User: The target is an MmcQ/YjbR family DNA-binding protein from Sphingosinicellaceae.

Target sequence: MTTWPDIEQAGLALRGTEPSTAYGRPALKVKGKVIACTGRADDHFVLMLDVERVALLIEMEPEIFFQTPHYVGWPCVLVRYETLPPADLAPLLAEAWARRAPRGWR

Starting nanobody, numbered sequentially rather than by an antibody scheme: QVQLQESGGGLVQAGGSLRLSCAASGSTSGIASMGWYRQAPGKEREFVAAIFIFGDTEYADSVKGRFTISRDNAKNTVYLQMNSLKPEDTAVYYCAVDLIRDFGEQYWGQGTQVTVSS

Here is the predicted structure of the unmutated complex.
């Protein structure tokens, strides 16, 4: 089962990504910008993506990706640890990273 | 641009209470959260509390049960009610806001001093 240490390990492989906090919770940042953080419950984490991408993921894979009223309108999606295929983790983190990392790093 | 004005800081004895206020003005549409951070001398700035667009809240463990954050949407003003104050709460308290489209880019007030005497 995927856990936050797994998210952190995978994300730290991305150039310039550092452990940090968001609202007092563990997070990953690149150049001071959050790409992922722990969720408000133990069963998910939060991934920073465009609102259009968030909507697509939730529509296509609602058993993995969801939102709550707390996050409505924010460019982020909630990702369930239990249902996320392990092979999908690194590509998803890379997508969040690419949105927030310097353009020259791609 | 969002401009933030804190008020309500001061000197209080341990066990006492203070109420901080932060009024947001300027381009305030799209505020996703309002909150408070604090910085004690020689320490890094730390998260205290936040209130989000639908009214739910987050608190640092060190203040849970003692501090309450609230919001007046009509005034774009956030309040921090600080009860059972301890000398360890002594810090400059900063108001901060996040915008919906640029999560992670915060606007900050100038800060207000809170001093808790033993």
């Amino acid at each position: 089962m995927t856990t936050w240490p797994d998210i952190e390990q995978a994300g730290l492989a991305l150039r310039g990504t550092e452990p940090s906090t968001a609202y007092g919770r563990p997070a990953l940042k690149v150049k001071g910008k959050v790409i992922a953080c722990t969720g408000r419950a133990d069963d998910h984490f939060v991934l920073m993506l465009d609102v259009e991408r968030v909507a697509l993921l939730i529509e296509m894979e609602p058993e993995i990706f969801f939102q709550t009223p707390h996050y409505v309108g924010w460019p982020c999606v909630l990702v369930r640890y239990e249902t996320l295929p392990p092979a999908d983790l690194a590509p998803l983190l890379a997508e969040a990273w690419a949105r927030r990392a310097p353009r020259g790093w791609r | 641009q969002v401009q933030l004005q804190e008020s309500g800081g001061g000197l209080v004895q341990a066990g006492g209470s203070l109420r901080l206020s932060c009024a947001a003005s300027g381009s305030t549409s799209g505020i996703a959260s309002m909150g408070w951070y604090r910085q004690a001398p020689g320490k890094e700035r730390e998260f205290v509390a936040a209130i989000f667009i639908f009214g739910d809240t987050e608190y640092a463990d060190s203040v849970k049960g003692r501090f309450t954050i609230s919001r007046d949407n009509a005034k774009n003003t956030v309040y921090l009610q600080m009860n059972s104050l301890k000398p360890e709460d002594t810090a400059v308290y900063y108001c901060a806001v996040d915008l919906i489209r640029d999560f992670g880019e915060q606007y900050w007030g100038q800060g207000t001093q809170v001093t808790v005497s033993s």

Model: Every structure and binding outcome discussed here is a computational prediction, not a measurement.

User: Say whether changing the binder's Ser33 to Ala in CDR1, Glu58 to Met in CDR2 and Arg101 to Phe in CDR3 raises binding.

Model: It doesn't; it lowers predicted binding. Neither this variant nor the starting design can be placed reliably on the target, so there are no contacts to explain the difference. The starting design remains the parent.

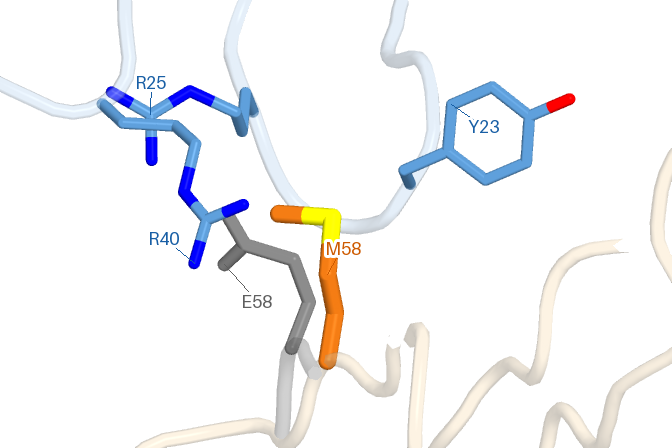
Glu58 to Met near target Tyr23, Arg25 and Arg40, with the old side chain gray, the new one orange and target residues blue. Only one of the repeated predictions is pictured each time, with dashes for its possible hydrogen bonds; some don't hold up in repeat predictions, and the text doesn't count them.

User: Predict the effect on complex formation of Arg101 to Phe, Phe103 to Tyr and Gly104 to Thr, all in CDR3.

Model: Complex formation is predicted to be disfavored. There is still no trustworthy binding position from which to infer a cause, and the parent stays.

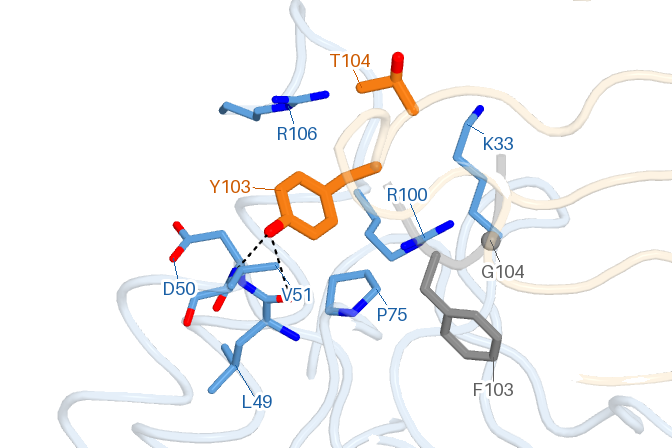
Phe103 to Tyr and Gly104 to Thr, with the old binder overlaid on the new pose near target Lys33, Pro75 and Arg100.

User: Does combining Ser33 to Ala and Gly104 to Thr with Phe54 to Gly in CDR2 strengthen binding?

Model: Yes, it strengthens predicted binding, and this variant becomes the parent. The binder now has a defined position, with Ala33 against target Tyr23 and Thr104 grazing target Lys33 and Arg100. Gly54 makes no consistent contact. Removing a bulky ring may help CDR2 settle, but the three contributions cannot be separated.

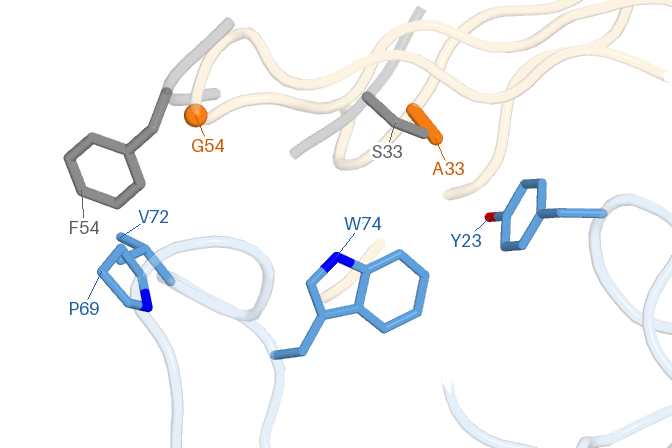
Ser33 to Ala and Phe54 to Gly, with target Tyr23, Pro69, Val72 and Trp74.

User: Glu105 in CDR3 has no lasting contact with the target. Up, down, or flat: binding after Glu105 to Pro?

Model: Up, by a large predicted margin, and Pro105 is carried forward. It makes no lasting contact either, though binder Phe103 gains one with target Cys76. That hardly explains so large a gain. Proline restricts the backbone, so it may hold CDR3 in a shape that suits the site.

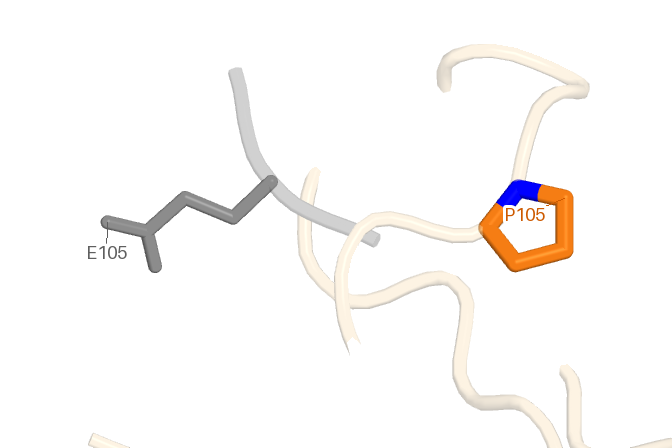
Glu105 to Pro, with the old binder overlaid on the new pose and no target residue near enough to draw.

User: Asp56 in CDR2 lies against target Arg40 and His70, with a salt bridge to the first and a hydrogen bond to the second. Relative to the parent, would Asp56 to Arg be expected to raise or lower binding?

Model: Lower it, most likely. Arg56 still touches both residues but forms neither bond, and binder Ala33 loses its contact with target Tyr23. Placing a positive charge beside target Arg40 probably turns attraction into repulsion. Asp56 stays.

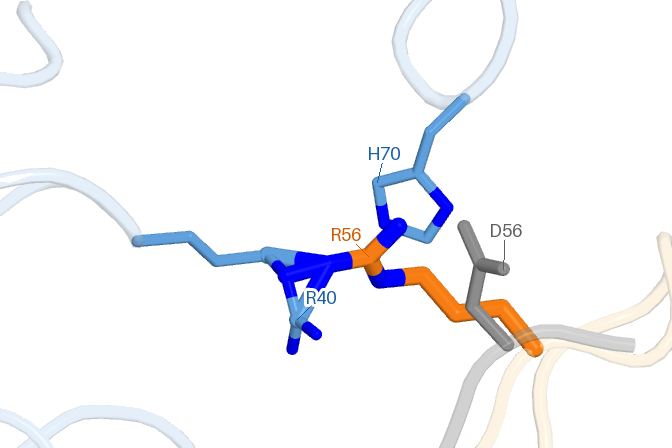
Asp56 to Arg, with target Arg40 and His70.

User: At the same position, is the Asp56 to Gln variant predicted to be the better binder?

Model: No, it is predicted to be worse than the parent. Gln56 touches both target residues and keeps the hydrogen bond to His70, but a neutral amide cannot form the salt bridge with Arg40. Together with the arginine result, this suggests that the negative charge itself matters.

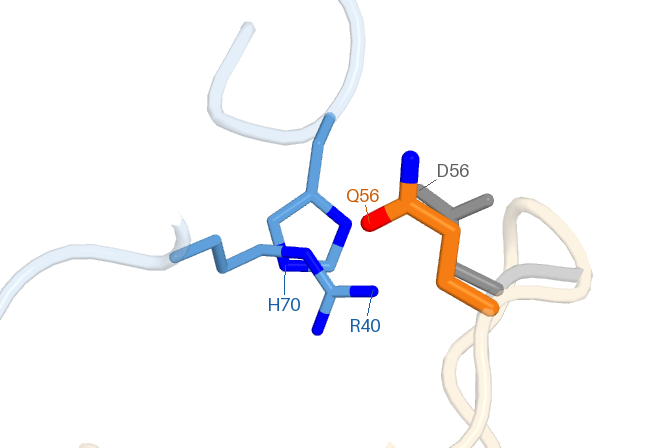
Asp56 to Gln, with target Arg40 and His70.

User: Binder Arg101 rests on target Gly73 and Trp74 and hydrogen-bonds to the Gly73 backbone. Say whether Arg101 to Leu raises binding.

Model: It doesn't; predicted binding falls sharply. Leu101 touches target Tyr71 and Trp74, but its side chain cannot make the hydrogen bond. Binder Phe52 and Phe103 both lose target Trp74, and Ala33 loses target Tyr23, although Phe103 picks up target Ala22. Arginine seems to anchor the loop in a way that supports the surrounding packing, and it is retained.

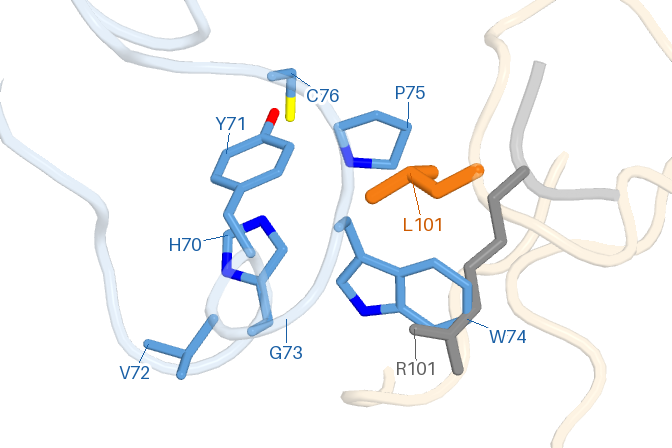
Arg101 to Leu, with the target stretch from His70 to Cys76.

User: In CDR3, Leu99 makes no consistent contact, while Phe103 sits among target Tyr23, Val34, Val46, Met48, Tyr71, Trp74 and Cys76. Predict how Leu99 to Lys, Arg101 to Phe and Phe103 to Tyr together affect complex formation.

Model: Complex formation is predicted to be disfavored, so the parent stands. Lys99 only brushes target Trp74, Phe101 meets target Tyr71, Trp74 and Cys76, and Tyr103 meets target Ala22, Tyr23, Val34, Cys37 and Met48. Binder Glu58 gains packing against target Arg25, but Phe52 loses target His70 and Trp74, and Ala33 loses target Tyr23. The resemblance to the Leu101 variant makes the missing arginine a plausible cause.

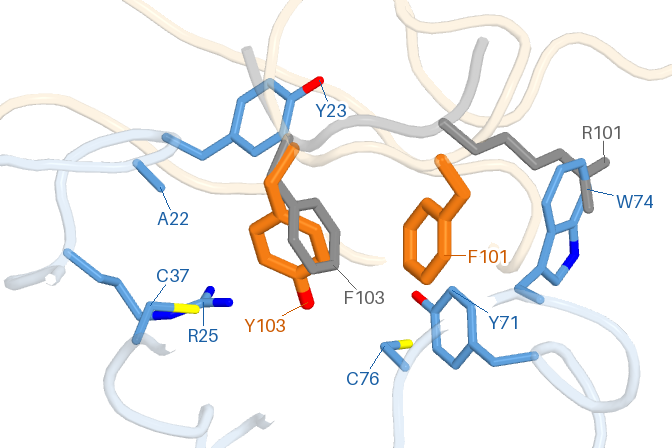
Phe103 to Tyr and Arg101 to Phe, with target residues including Tyr23, Tyr71 and Trp74.

User: Binder Glu58 forms salt bridges with target Arg25 and Arg40. Does Glu58 to Met, together with Arg101 to Phe and Phe103 to Tyr, strengthen binding?

Model: No, predicted binding gets much weaker, and the variant has no dependable position on the target. Giving up those salt bridges along with the Arg101 hydrogen bond may remove too much polar anchoring. The parent is unchanged.

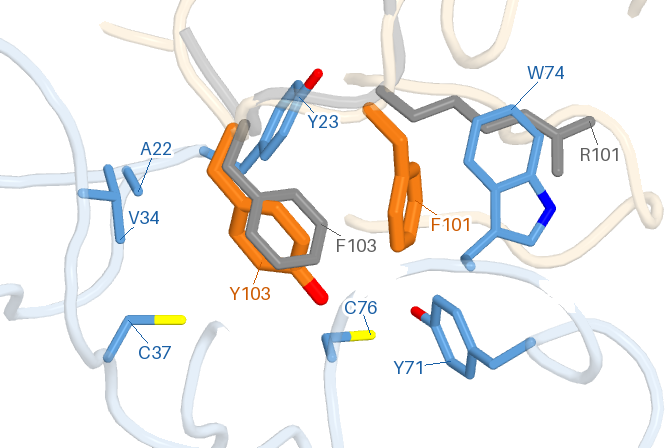
Phe103 to Tyr and Arg101 to Phe, with target residues including Tyr23, Val34 and Trp74.

User: Asp102 in CDR3 forms a salt bridge with target Arg100. Up, down, or flat: binding after Glu58 to Met, Asp102 to Gly and Phe103 to Tyr?

Model: Up, in the predictions, and this becomes the parent. Tyr103 hydrogen-bonds to target His70 and nestles against it and target Ala22, Tyr23, Cys37, Met48, Tyr71 and Trp74. Met58 lies against target Arg40, and Gly102 skims target Val34, Met48 and Trp74. Binder Thr104 gains a hydrogen bond to target Lys29 and contact with target Val34, while Ala33 eases off target Tyr23.

Glycine may let the loop seat the tyrosine and threonine hydroxyls, though no single substitution can take the credit. Met58 and Tyr103 also appear in the preceding variant, so the different outcome points to keeping Arg101, adding Gly102, or both.

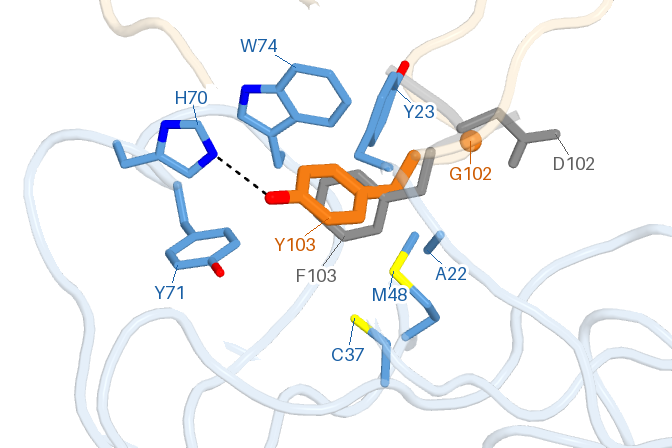
Phe103 to Tyr and Asp102 to Gly, with target residues including Tyr23, Met48, His70 and Trp74.

User: With Tyr103 and Thr104 making those contacts and Arg101 still bonded to target Gly73, would Arg101 to Tyr, Tyr103 to Ile and Thr104 to Gly be expected to raise or lower binding?

Model: Lower it, most likely, and by a lot. No reliable complex emerges, and the parent is kept. All three original side chains make hydrogen bonds, and isoleucine also lacks a broad ring, so the loop probably loses several holds at once.

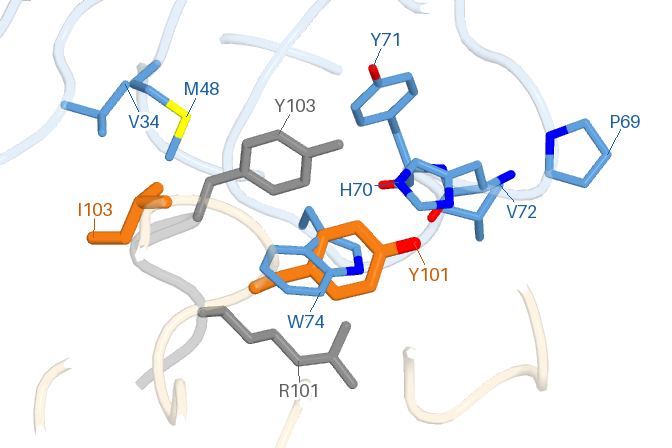
Tyr103 to Ile and Arg101 to Tyr, overlaid on the parent's pose near target Met48, His70, Tyr71 and Trp74.

User: Binder Met58 leans on target Arg40. Is the variant with Met58 to Glu, Arg101 to Phe and Tyr103 to Phe predicted to be the better binder?

Model: No, it is predicted to be far worse. Glu58 regains its salt bridges, Phe101 touches target Trp74 and Pro75, and Phe103 occupies much the same pocket as the tyrosine. However, positions 101 and 103 lose their hydrogen bonds, and binder Asp98 loses target Trp74. Thr104 trades target Lys29 and Val34 for a bond to the target Gly32 backbone, while Ala33 regains target Tyr23. The restored salt bridges apparently cannot offset the disturbance to CDR3.

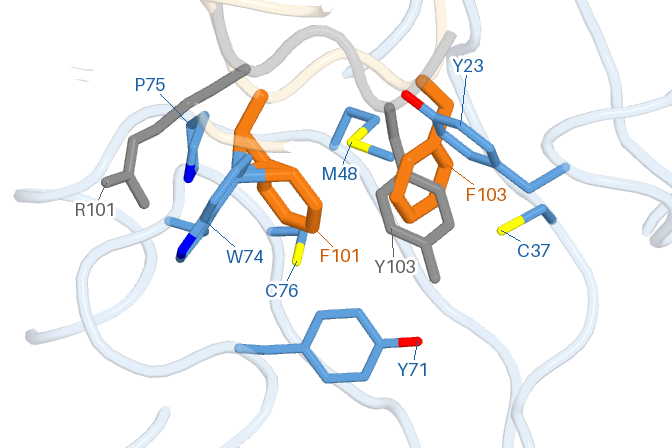
Tyr103 to Phe and Arg101 to Phe, with target residues including Tyr23, Trp74 and Pro75.

User: Returning to the parent's three hydrogen-bonding residues at the CDR3 positions just discussed, predict the effect of Arg101 to Gly, Tyr103 to Phe and Thr104 to Asp on complex formation.

Model: Complex formation is predicted to be strongly disfavored. Phe103 still fills the pocket, but Gly101 and Asp104 only graze the target, and binder Asp98 shifts its packing from target Trp74 to Tyr23. All three hydrogen bonds are gone, which suggests that a ring in the pocket is not enough by itself. The parent stays.

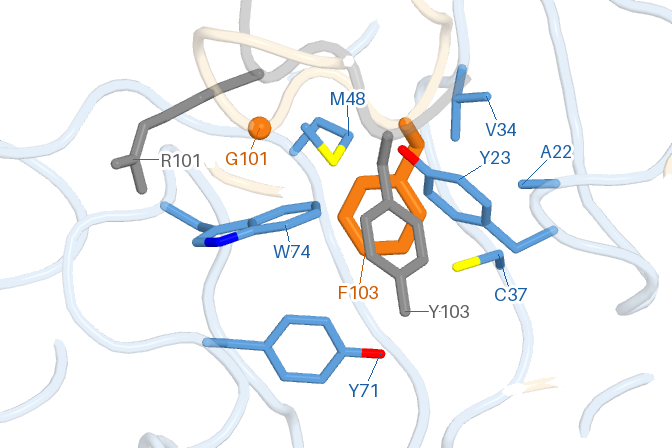
Tyr103 to Phe and Arg101 to Gly, with target residues including Tyr23, Val34, Met48 and Trp74.

User: Phe52 in CDR2 sits against target Tyr23, His70 and Trp74. Does Phe52 to Trp strengthen binding?

Model: No, modelled binding gets far weaker, and the binder can no longer be placed with confidence. Tryptophan is aromatic too, but its larger double ring may not fit among those three target side chains. Phe52 is retained.

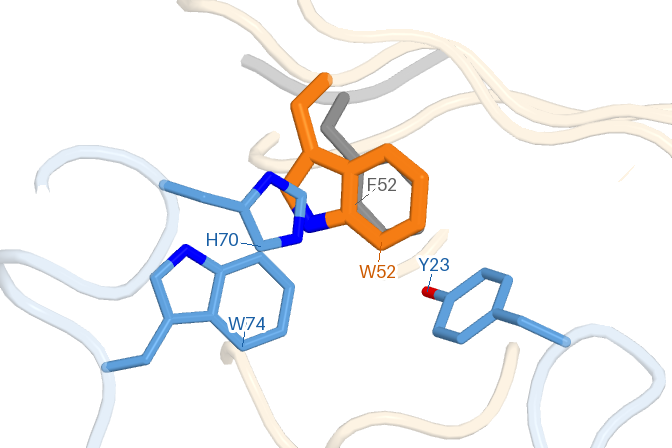
Phe52 to Trp, with target Tyr23, His70 and Trp74.

User: Binder Ala33 only brushes target Tyr23, and Asp56 still bonds to target Arg40 and His70. Up, down, or flat: binding after Ala33 to Leu, Phe52 to Ser and Asp56 to Leu?

Model: Down, steeply, according to the prediction, with no credible binding position. Serine removes the ring, Leu56 can make neither of the aspartate's bonds, and Leu33 may crowd target Tyr23. Any of these could contribute, and none is carried forward.

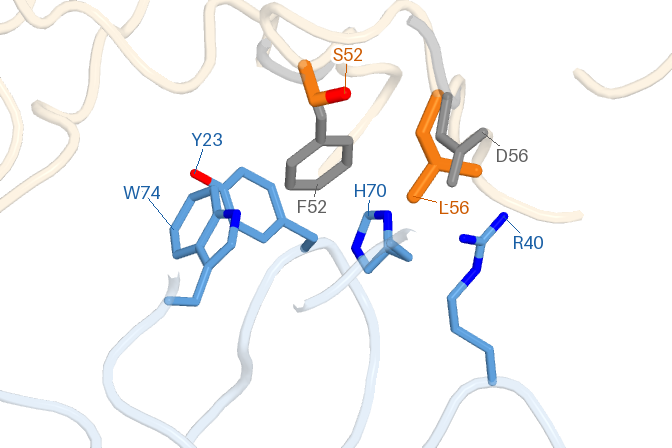
Phe52 to Ser and Asp56 to Leu, overlaid on the parent's pose with target Tyr23, Arg40, His70 and Trp74.

User: Ala32 in CDR1 touches target Trp74, as do binder Phe52 and Arg101. Would Ala32 to Val, Phe52 to Leu and Arg101 to Pro be expected to raise or lower binding?

Model: Lower it, most likely, and substantially, so the parent stands. The variant's placement is too uncertain to show new contacts. Reshaping three neighbors of target Trp74 probably spoils the fit around it, and proline cannot replace the arginine's hydrogen bond.

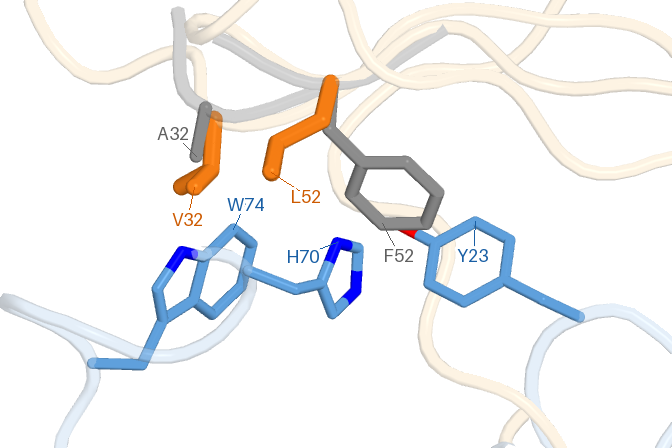
Phe52 to Leu and Ala32 to Val, overlaid on the parent's pose with target Tyr23, His70 and Trp74.

User: Binder Gly102 skims the pocket that Tyr103 fills, and Pro105 lightly touches target Tyr23. Is the variant with Gly102 to Asn, Tyr103 to Arg and Pro105 to Ile predicted to be the better binder?

Model: No, it is predicted to be far worse than the parent, and it finds no well-defined position. Arginine would bring a charge into a largely nonpolar pocket, while replacing both glycine and proline may alter the loop's shape.

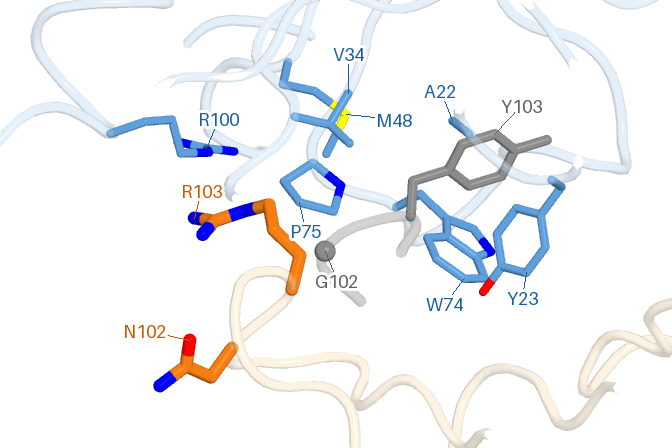
Tyr103 to Arg and Gly102 to Asn, overlaid on the parent's pose near target Tyr23, Val34, Met48 and Trp74.

User: In this parent, Arg101 has the same contacts with target Gly73 and Trp74 as before. Say whether Arg101 to Leu alone raises binding here.

Model: It doesn't; it greatly lowers predicted binding, this time leaving no reliable complex. The same large loss in two different parents supports the idea that this position needs arginine's reach and hydrogen bonding.

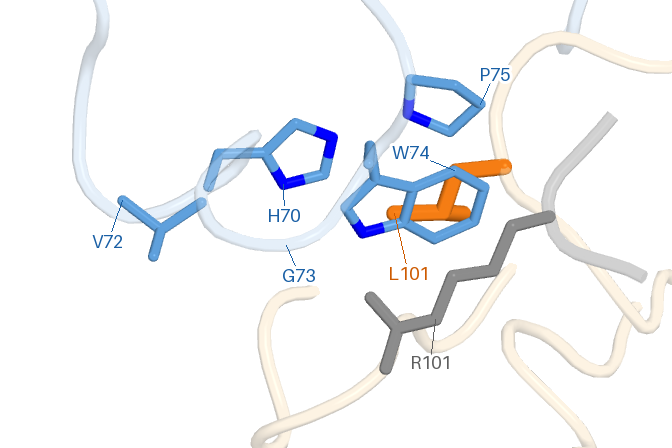
Arg101 to Leu, overlaid on the parent's pose near target Gly73, Trp74 and Pro75.

User: Which design comes out best overall?

Model: The current parent, which is predicted to bind far better than the start and has a confidently modelled interface. It carries Ser33 to Ala, Phe54 to Gly, Glu58 to Met, Asp102 to Gly, Phe103 to Tyr, Gly104 to Thr and Glu105 to Pro.

Its sequence is: QVQLQESGGGLVQAGGSLRLSCAASGSTSGIAAMGWYRQAPGKEREFVAAIFIGGDTMYADSVKGRFTISRDNAKNTVYLQMNSLKPEDTAVYYCAVDLIRGYTPQYWGQGTQVTVSS

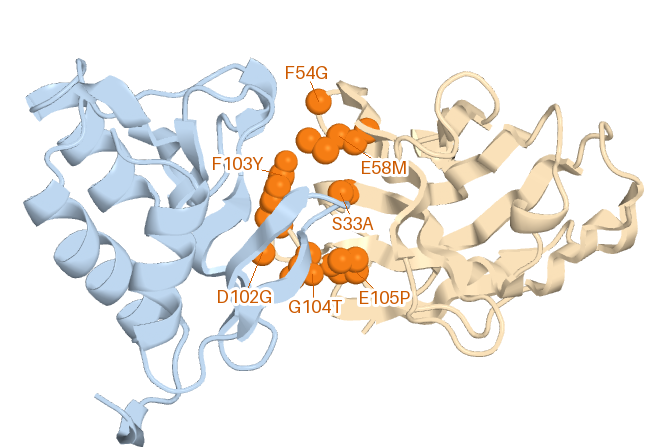
The whole final complex, with the target pale blue, the binder pale orange and side chains that differ from the start as orange spheres.

User: What does this target want from a binder?

Model: The predictions favor close packing around target Tyr23, His70 and Trp74, secured by polar bonds. In CDR3, that means Arg101 reaching the target Gly73 backbone, Tyr103 filling the pocket and bonding to target His70, and Thr104 bonding to target Lys29. Pro105, and possibly Gly102, seem to help through loop shape. In CDR2, they favor a phenylalanine-sized ring at 52 and a negative charge at 56 facing target Arg40, while position 58 can do without its charge.

Binder Ala32 supports the packing on target Trp74, and Ala50 and framework Phe47 do so on target Tyr23. Binder Asp98 engages both, though none of these four is varied alone.

The predictions argue against replacing Arg101, enlarging Phe52, or making position 56 neutral or positive. On the less direct evidence of combined substitutions, they also disfavor a nonaromatic residue at 52 or 103 and the removal of several CDR3 hydrogen bonds at once.